# A helical minibinder against an AB hydrolase-1 domain protein

The starting design is a 67-residue minibinder whose two helices lie across loops of an AB hydrolase-1 domain-containing protein from Desulfobacterales.

Target: METAIILKAPGADLEARFRAISKTKAVVVTHPHPLYGGDMDNSVVLAIADAFEQAGYSVLRFNFRGTGRSQGSYDDGFGEQQDVTAAIGYLKHSGFQNIDLAGYSFGAWILARWAMHNAGHAHRIFLIAPPVAFMDFDKHSPIPGLAHIFTGSLDDLAPPDPIRFALRQWQPDAPCHVIQGADHSLWGHFQTLQQGIVQALQGGRQRD

Starting binder: MSKETKKKLKKFKRIFLKHFEGFLKKFLKEYKEASEEDREKVIKKHEKNLGKMLNIQEKYFIKTFFN

Helix 1 reaches from the target's D156 and L157 past F134 to Y36, G37 and D39. Helix 2 meets the target's G66, Y74, D76, L35, Y36 and F134. All structures and binding outcomes here are computational predictions, with none measured.

Each variant is compared with the parent, the best design so far. Changes always refer to binder residues.

## 1. F23L/Y60F

Problem: Binder F23 in helix 1 grazes the target's L35 and Y36, while Y60 in helix 2 rests against F134. What does F23L/Y60F do?

Solution: Predicted affinity falls sharply, and no reliable binding arrangement emerges. Losing the ring at 23 or the hydroxyl at 60 could be responsible.

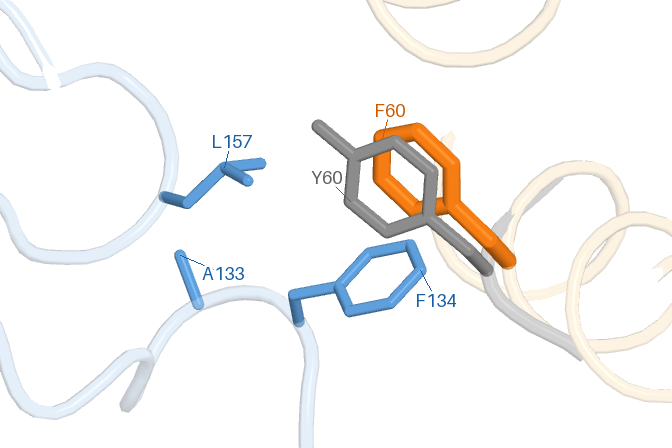
Y60F overlaid on the parent's pose near A133, F134 and L157, with the old side chain gray, the new one orange and target residues blue. These views use one predicted model apiece and draw its polar contacts as dashes; the text counts only contacts that most of the models share.

## 2. Q57D

Problem: Q57 in helix 2 hydrogen-bonds to the target's Y36 and touches F134. How does the shorter, acidic Q57D compare?

Solution: Computed binding is essentially unchanged. Aspartate keeps both contacts, probably because it too can accept a hydrogen bond. The parent retains Q57.

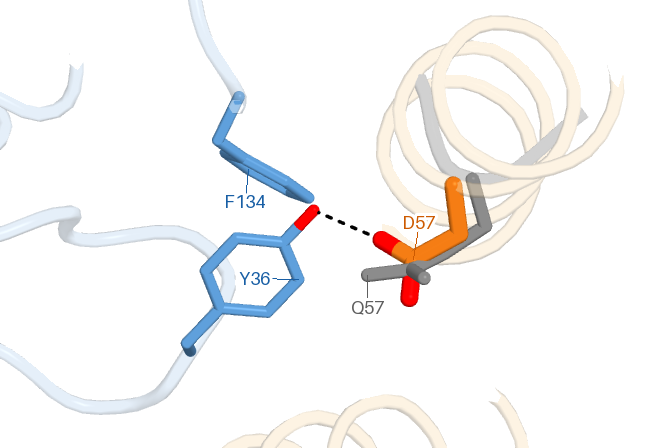
Q57D with the target's Y36 and F134.

## 3. K11I

Problem: K11 in helix 1 lies against the target's D156. What follows when K11I removes its charge?

Solution: Predicted affinity holds level, and the change is not kept. Isoleucine still touches D156, suggesting that this contact needs no positive charge. Elsewhere, binder K45 loses its hydrogen bond to the target's G66 backbone.

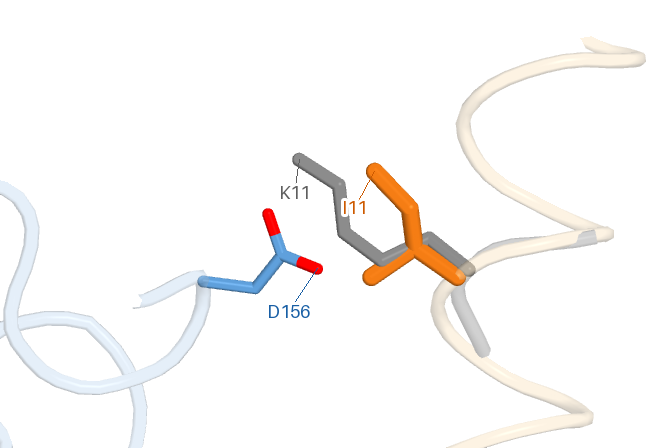
K11I beside the target's D156.

## 4. M53A

Problem: M53 in helix 2 sits against the target's L35 and Y36. What happens when M53A shrinks it to a methyl group?

Solution: The modelled interaction gets much stronger, and this variant becomes the parent. Alanine retains both contacts and adds a hydrogen bond from its backbone to Y36, although binder K52 loses its salt bridge with D76. The smaller side chain probably lets the helix settle closer to the loop.

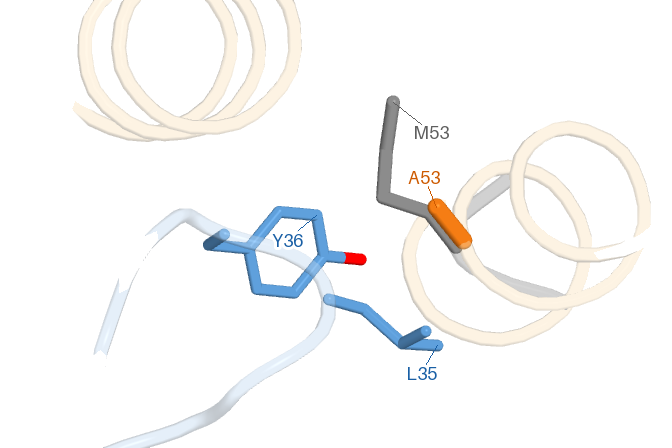
M53A with the target's L35 and Y36.

## 5. K63R

Problem: In this parent, K63 in helix 2 hydrogen-bonds to the target's V132 backbone. How does K63R fare?

Solution: It is strongly disfavored by the calculation, which cannot place the binder with confidence. Positive charge alone seems insufficient, and arginine's broad, flat tip may not fit where lysine's compact amino group does.

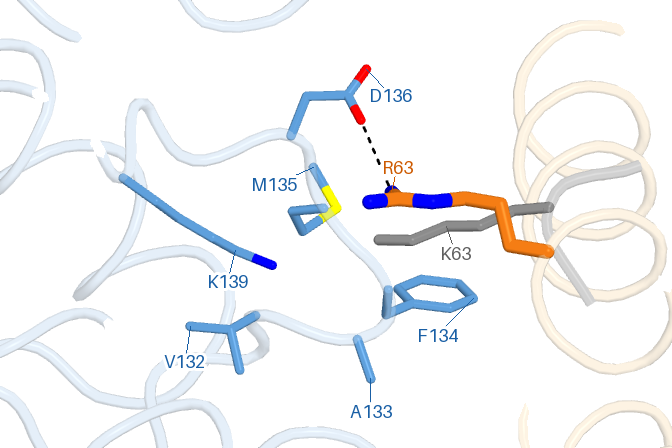
K63R beside the target's loop from V132 to D136, and K139.

## 6. I15M/K63E

Problem: I15 in helix 1 touches the target's L157, and K63 bonds to the V132 backbone. What is the effect of I15M/K63E?

Solution: Computed binding goes down steeply, leaving no dependable model of the complex. Glutamate cannot donate lysine's hydrogen bond and may repel the target's D136, but I15M could also contribute.

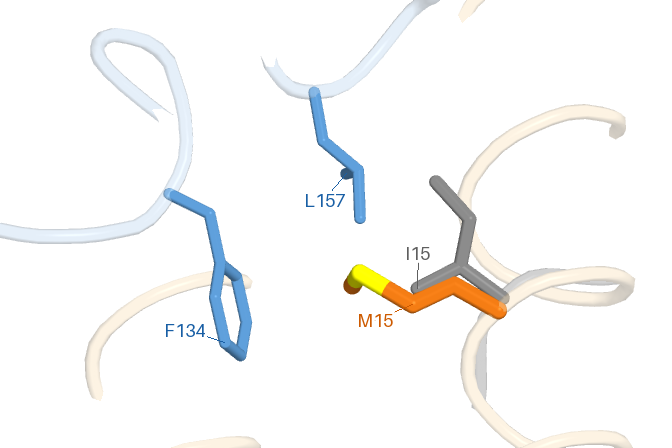
I15M near the target's F134 and L157.

## 7. Q57E

Problem: Binder Q57 hydrogen-bonds to the target's Y36. What does Q57E, similar in size but acidic, do?

Solution: It is predicted to weaken binding greatly, and the binder's placement becomes uncertain. Charge alone is an incomplete explanation, since aspartate is tolerated in the starting design. Glutamate's extra length or the presence of A53 may matter.

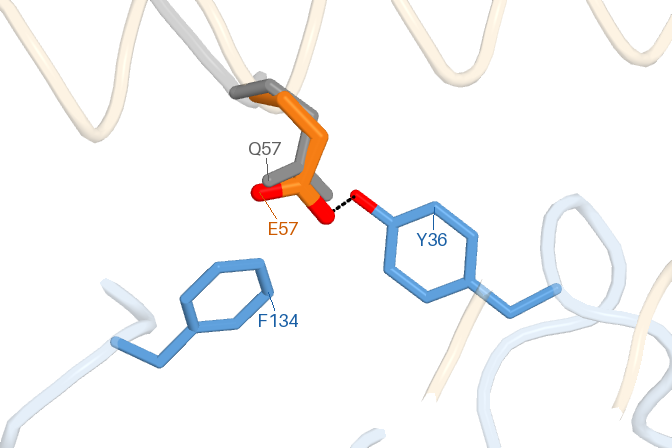
Q57E with the target's Y36 and F134.

## 8. K45E/Y60I

Problem: In helix 2, K45 hydrogen-bonds to the target's G66 backbone, and Y60 covers A133 and F134. How does K45E/Y60I compare?

Solution: Predicted affinity drops a long way, with no trustworthy docking. The pair removes both a hydrogen-bond donor and an aromatic ring, and either loss could count.

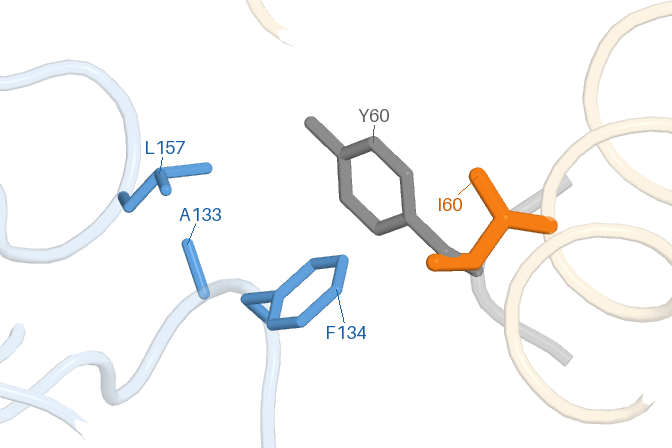
Y60I overlaid on the parent's pose near the target's A133, F134 and L157.

## 9. F20M

Problem: F20 in helix 1 makes no consistent contact with the target. What comes of F20M?

Solution: Computed binding goes up, and M20 joins A53 in the parent. Methionine only brushes the target's Y36, which hardly explains the gain. Its flexibility may ease the fit between the binder's helices.

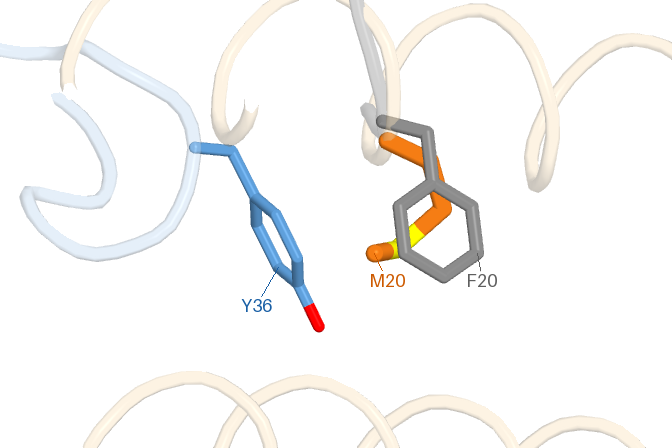
F20M near the target's Y36.

## 10. N49I

Problem: N49 in helix 2 rests against the target's L35. What happens with the hydrophobic N49I?

Solution: The calculation heavily disfavors it and finds no convincing bound position. Although leucine is a natural hydrophobic partner, isoleucine's branching close to the backbone may crowd this spot.

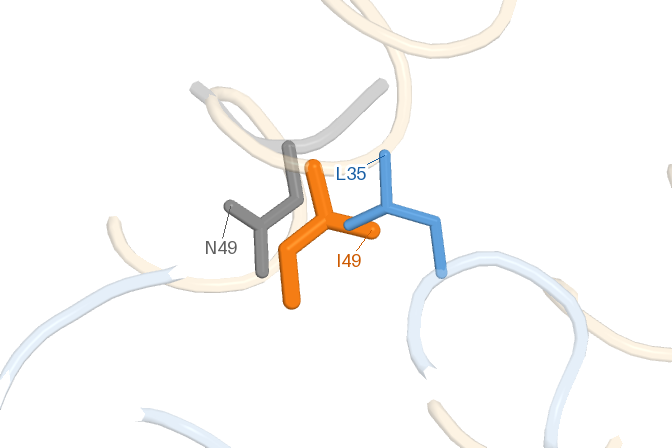
N49I overlaid on the parent's pose beside the target's L35.

## 11. F23H/Y60I

Problem: Binder F23 lightly touches the target's L35 and Y36, and Y60 lies over A133 and F134. What does F23H/Y60I do?

Solution: The modelled interaction gets far weaker, and its geometry is unresolved. Histidine adds polarity beside a hydrophobic patch while isoleucine removes a ring, so the cause is ambiguous.

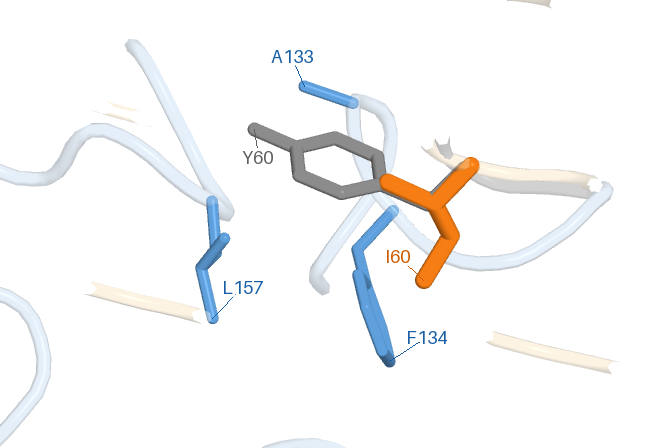
Y60I overlaid on the parent's pose by the target's A133, F134 and L157.

## 12. H19I/Q57M

Problem: H19 in helix 1 contacts the target's Y36 and F134, and Q57 hydrogen-bonds to Y36. How does the less polar H19I/Q57M fare?

Solution: Predicted affinity falls substantially. I19 keeps both contacts, but M57 touches F134 without bonding to Y36. Binder A53 also loses its L35 contact and its backbone bond to Y36. Disrupted hydrogen bonding around Y36 is a plausible cause, though neither change is isolated.

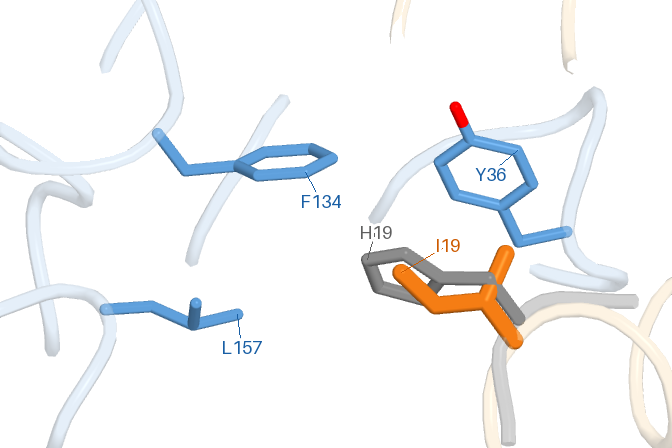
H19I with the target's Y36, F134 and L157.

## 13. G22V/K63G

Problem: G22 in helix 1 skims the target's Y36 and G37, and K63 bonds to the V132 backbone. What follows from G22V/K63G?

Solution: The pair is predicted to weaken binding severely, and no clear arrangement is found. Valine may crowd the loop, while glycine removes lysine's amino group and may loosen helix 2.

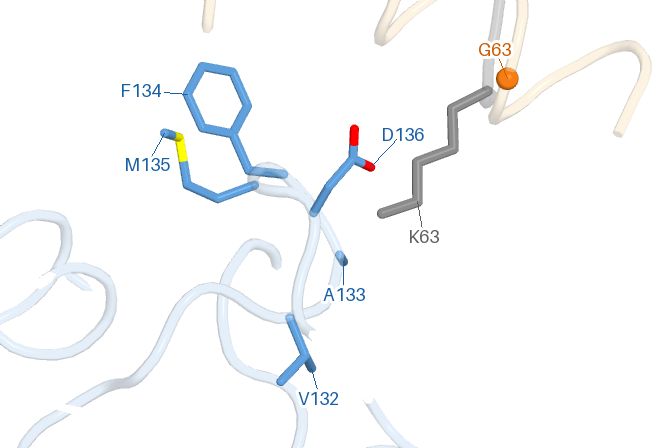
K63G overlaid on the parent's pose beside the target's loop from V132 to D136.

## 14. K11I/K13I

Problem: In helix 1, K11 touches the target's D156, while K13 has no lasting target contact. What is the effect of K11I/K13I?

Solution: Predicted affinity rises, and both changes enter the parent. I11 still touches D156 and I13 stays off the interface, so the contacts offer no explanation. K11I alone is neutral in the starting design, which hints at a role for K13I, but the differing parents leave that unsettled.

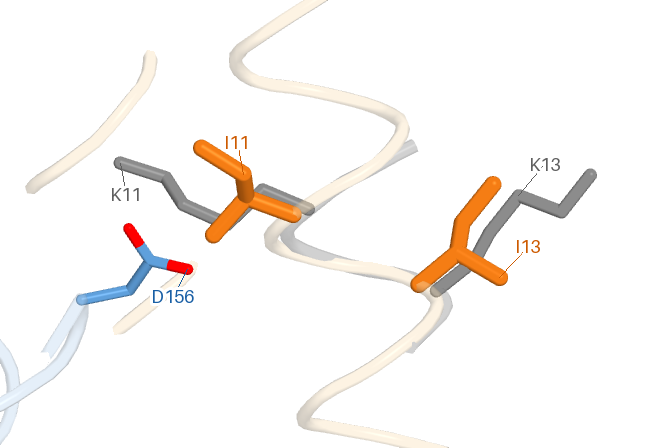
K11I and K13I with the target's D156.

## 15. Y60L

Problem: Binder Y60 lies against the target's A133 and F134. How does Y60L compare?

Solution: Computed binding goes down markedly. Leucine keeps F134 but loses A133. Binder K52 also stops resting against Y74, Q57 leaves F134, and K63 loses its V132 bond. Tyrosine therefore seems to help seat helix 2, though whether its hydroxyl matters remains open.

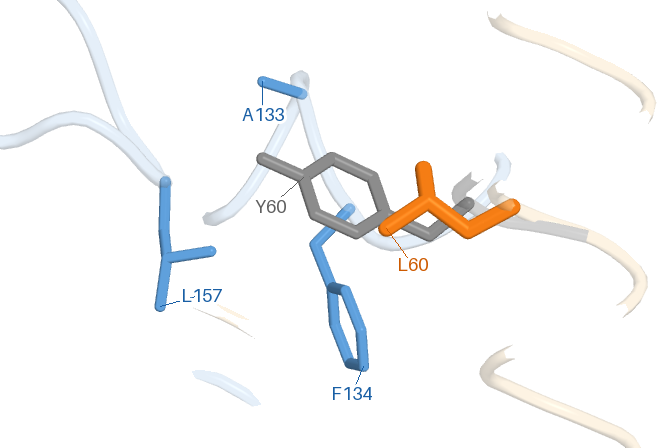
Y60L near the target's A133, F134 and L157.

## 16. I56Q

Problem: I56 in helix 2 leans on the target's F134. What does the polar I56Q do?

Solution: The modelled interaction stays about as strong, so I56 remains. Glutamine still touches F134, hydrogen-bonds to its backbone and reaches M135. Binder Y60 gains contact with L157, and K63 with A133. The cost of burying a polar group may offset these additions.

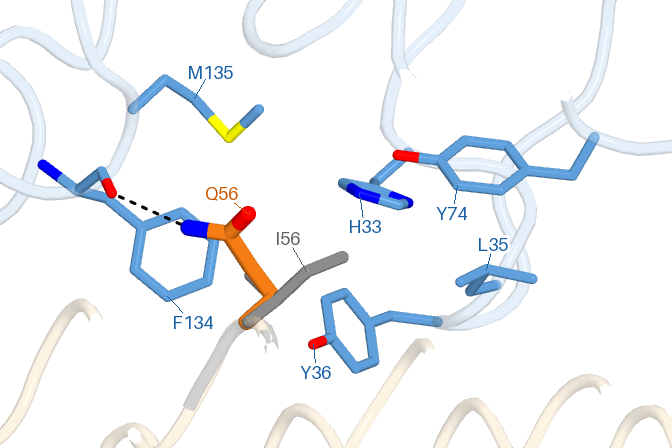
I56Q among the target's H33, L35, Y36, Y74, F134 and M135.

## What this target wants from a binder

The best design carries K11I/K13I/F20M/M53A. It has a confidently modelled interface and is predicted to bind much more strongly than the starting design.

Final binder: MSKETKKKLKIFIRIFLKHMEGFLKKFLKEYKEASEEDREKVIKKHEKNLGKALNIQEKYFIKTFFN

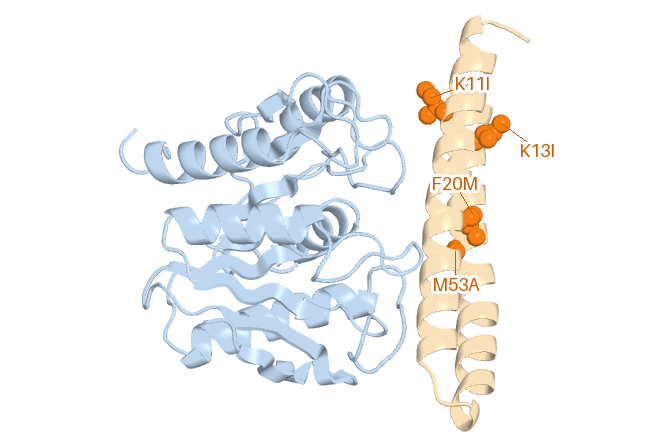
The final complex, with the target pale blue, the binder pale orange and side chains that differ from the start as orange spheres.

The predictions favor a close fit of helix 2 against the target's L35, Y36 and F134. They prefer small alanine at binder position 53, asparagine at 49 and a hydrogen-bonding partner for Y36 at 57, where glutamine is retained. They also favor tyrosine at 60, over A133 and F134, and lysine at 63, which in the final model bonds to the V132 backbone and pairs with D136 despite the nearby positive K139. Position 56 accepts isoleucine or glutamine, and K52 holds the target's Y74.

On helix 1, R14 pairs with the target's D156, I15 meets L157, H19 touches Y36 and F134, and K26 bonds to the P34 backbone, although none is tested alone. The calculation favors methionine at 20 and isoleucines at 11 and 13 together, possibly through indirect effects.

The single changes to avoid, by these predictions, are N49I, Q57E, Y60L and K63R. Even an apparently conservative replacement can carry a large predicted cost at these positions.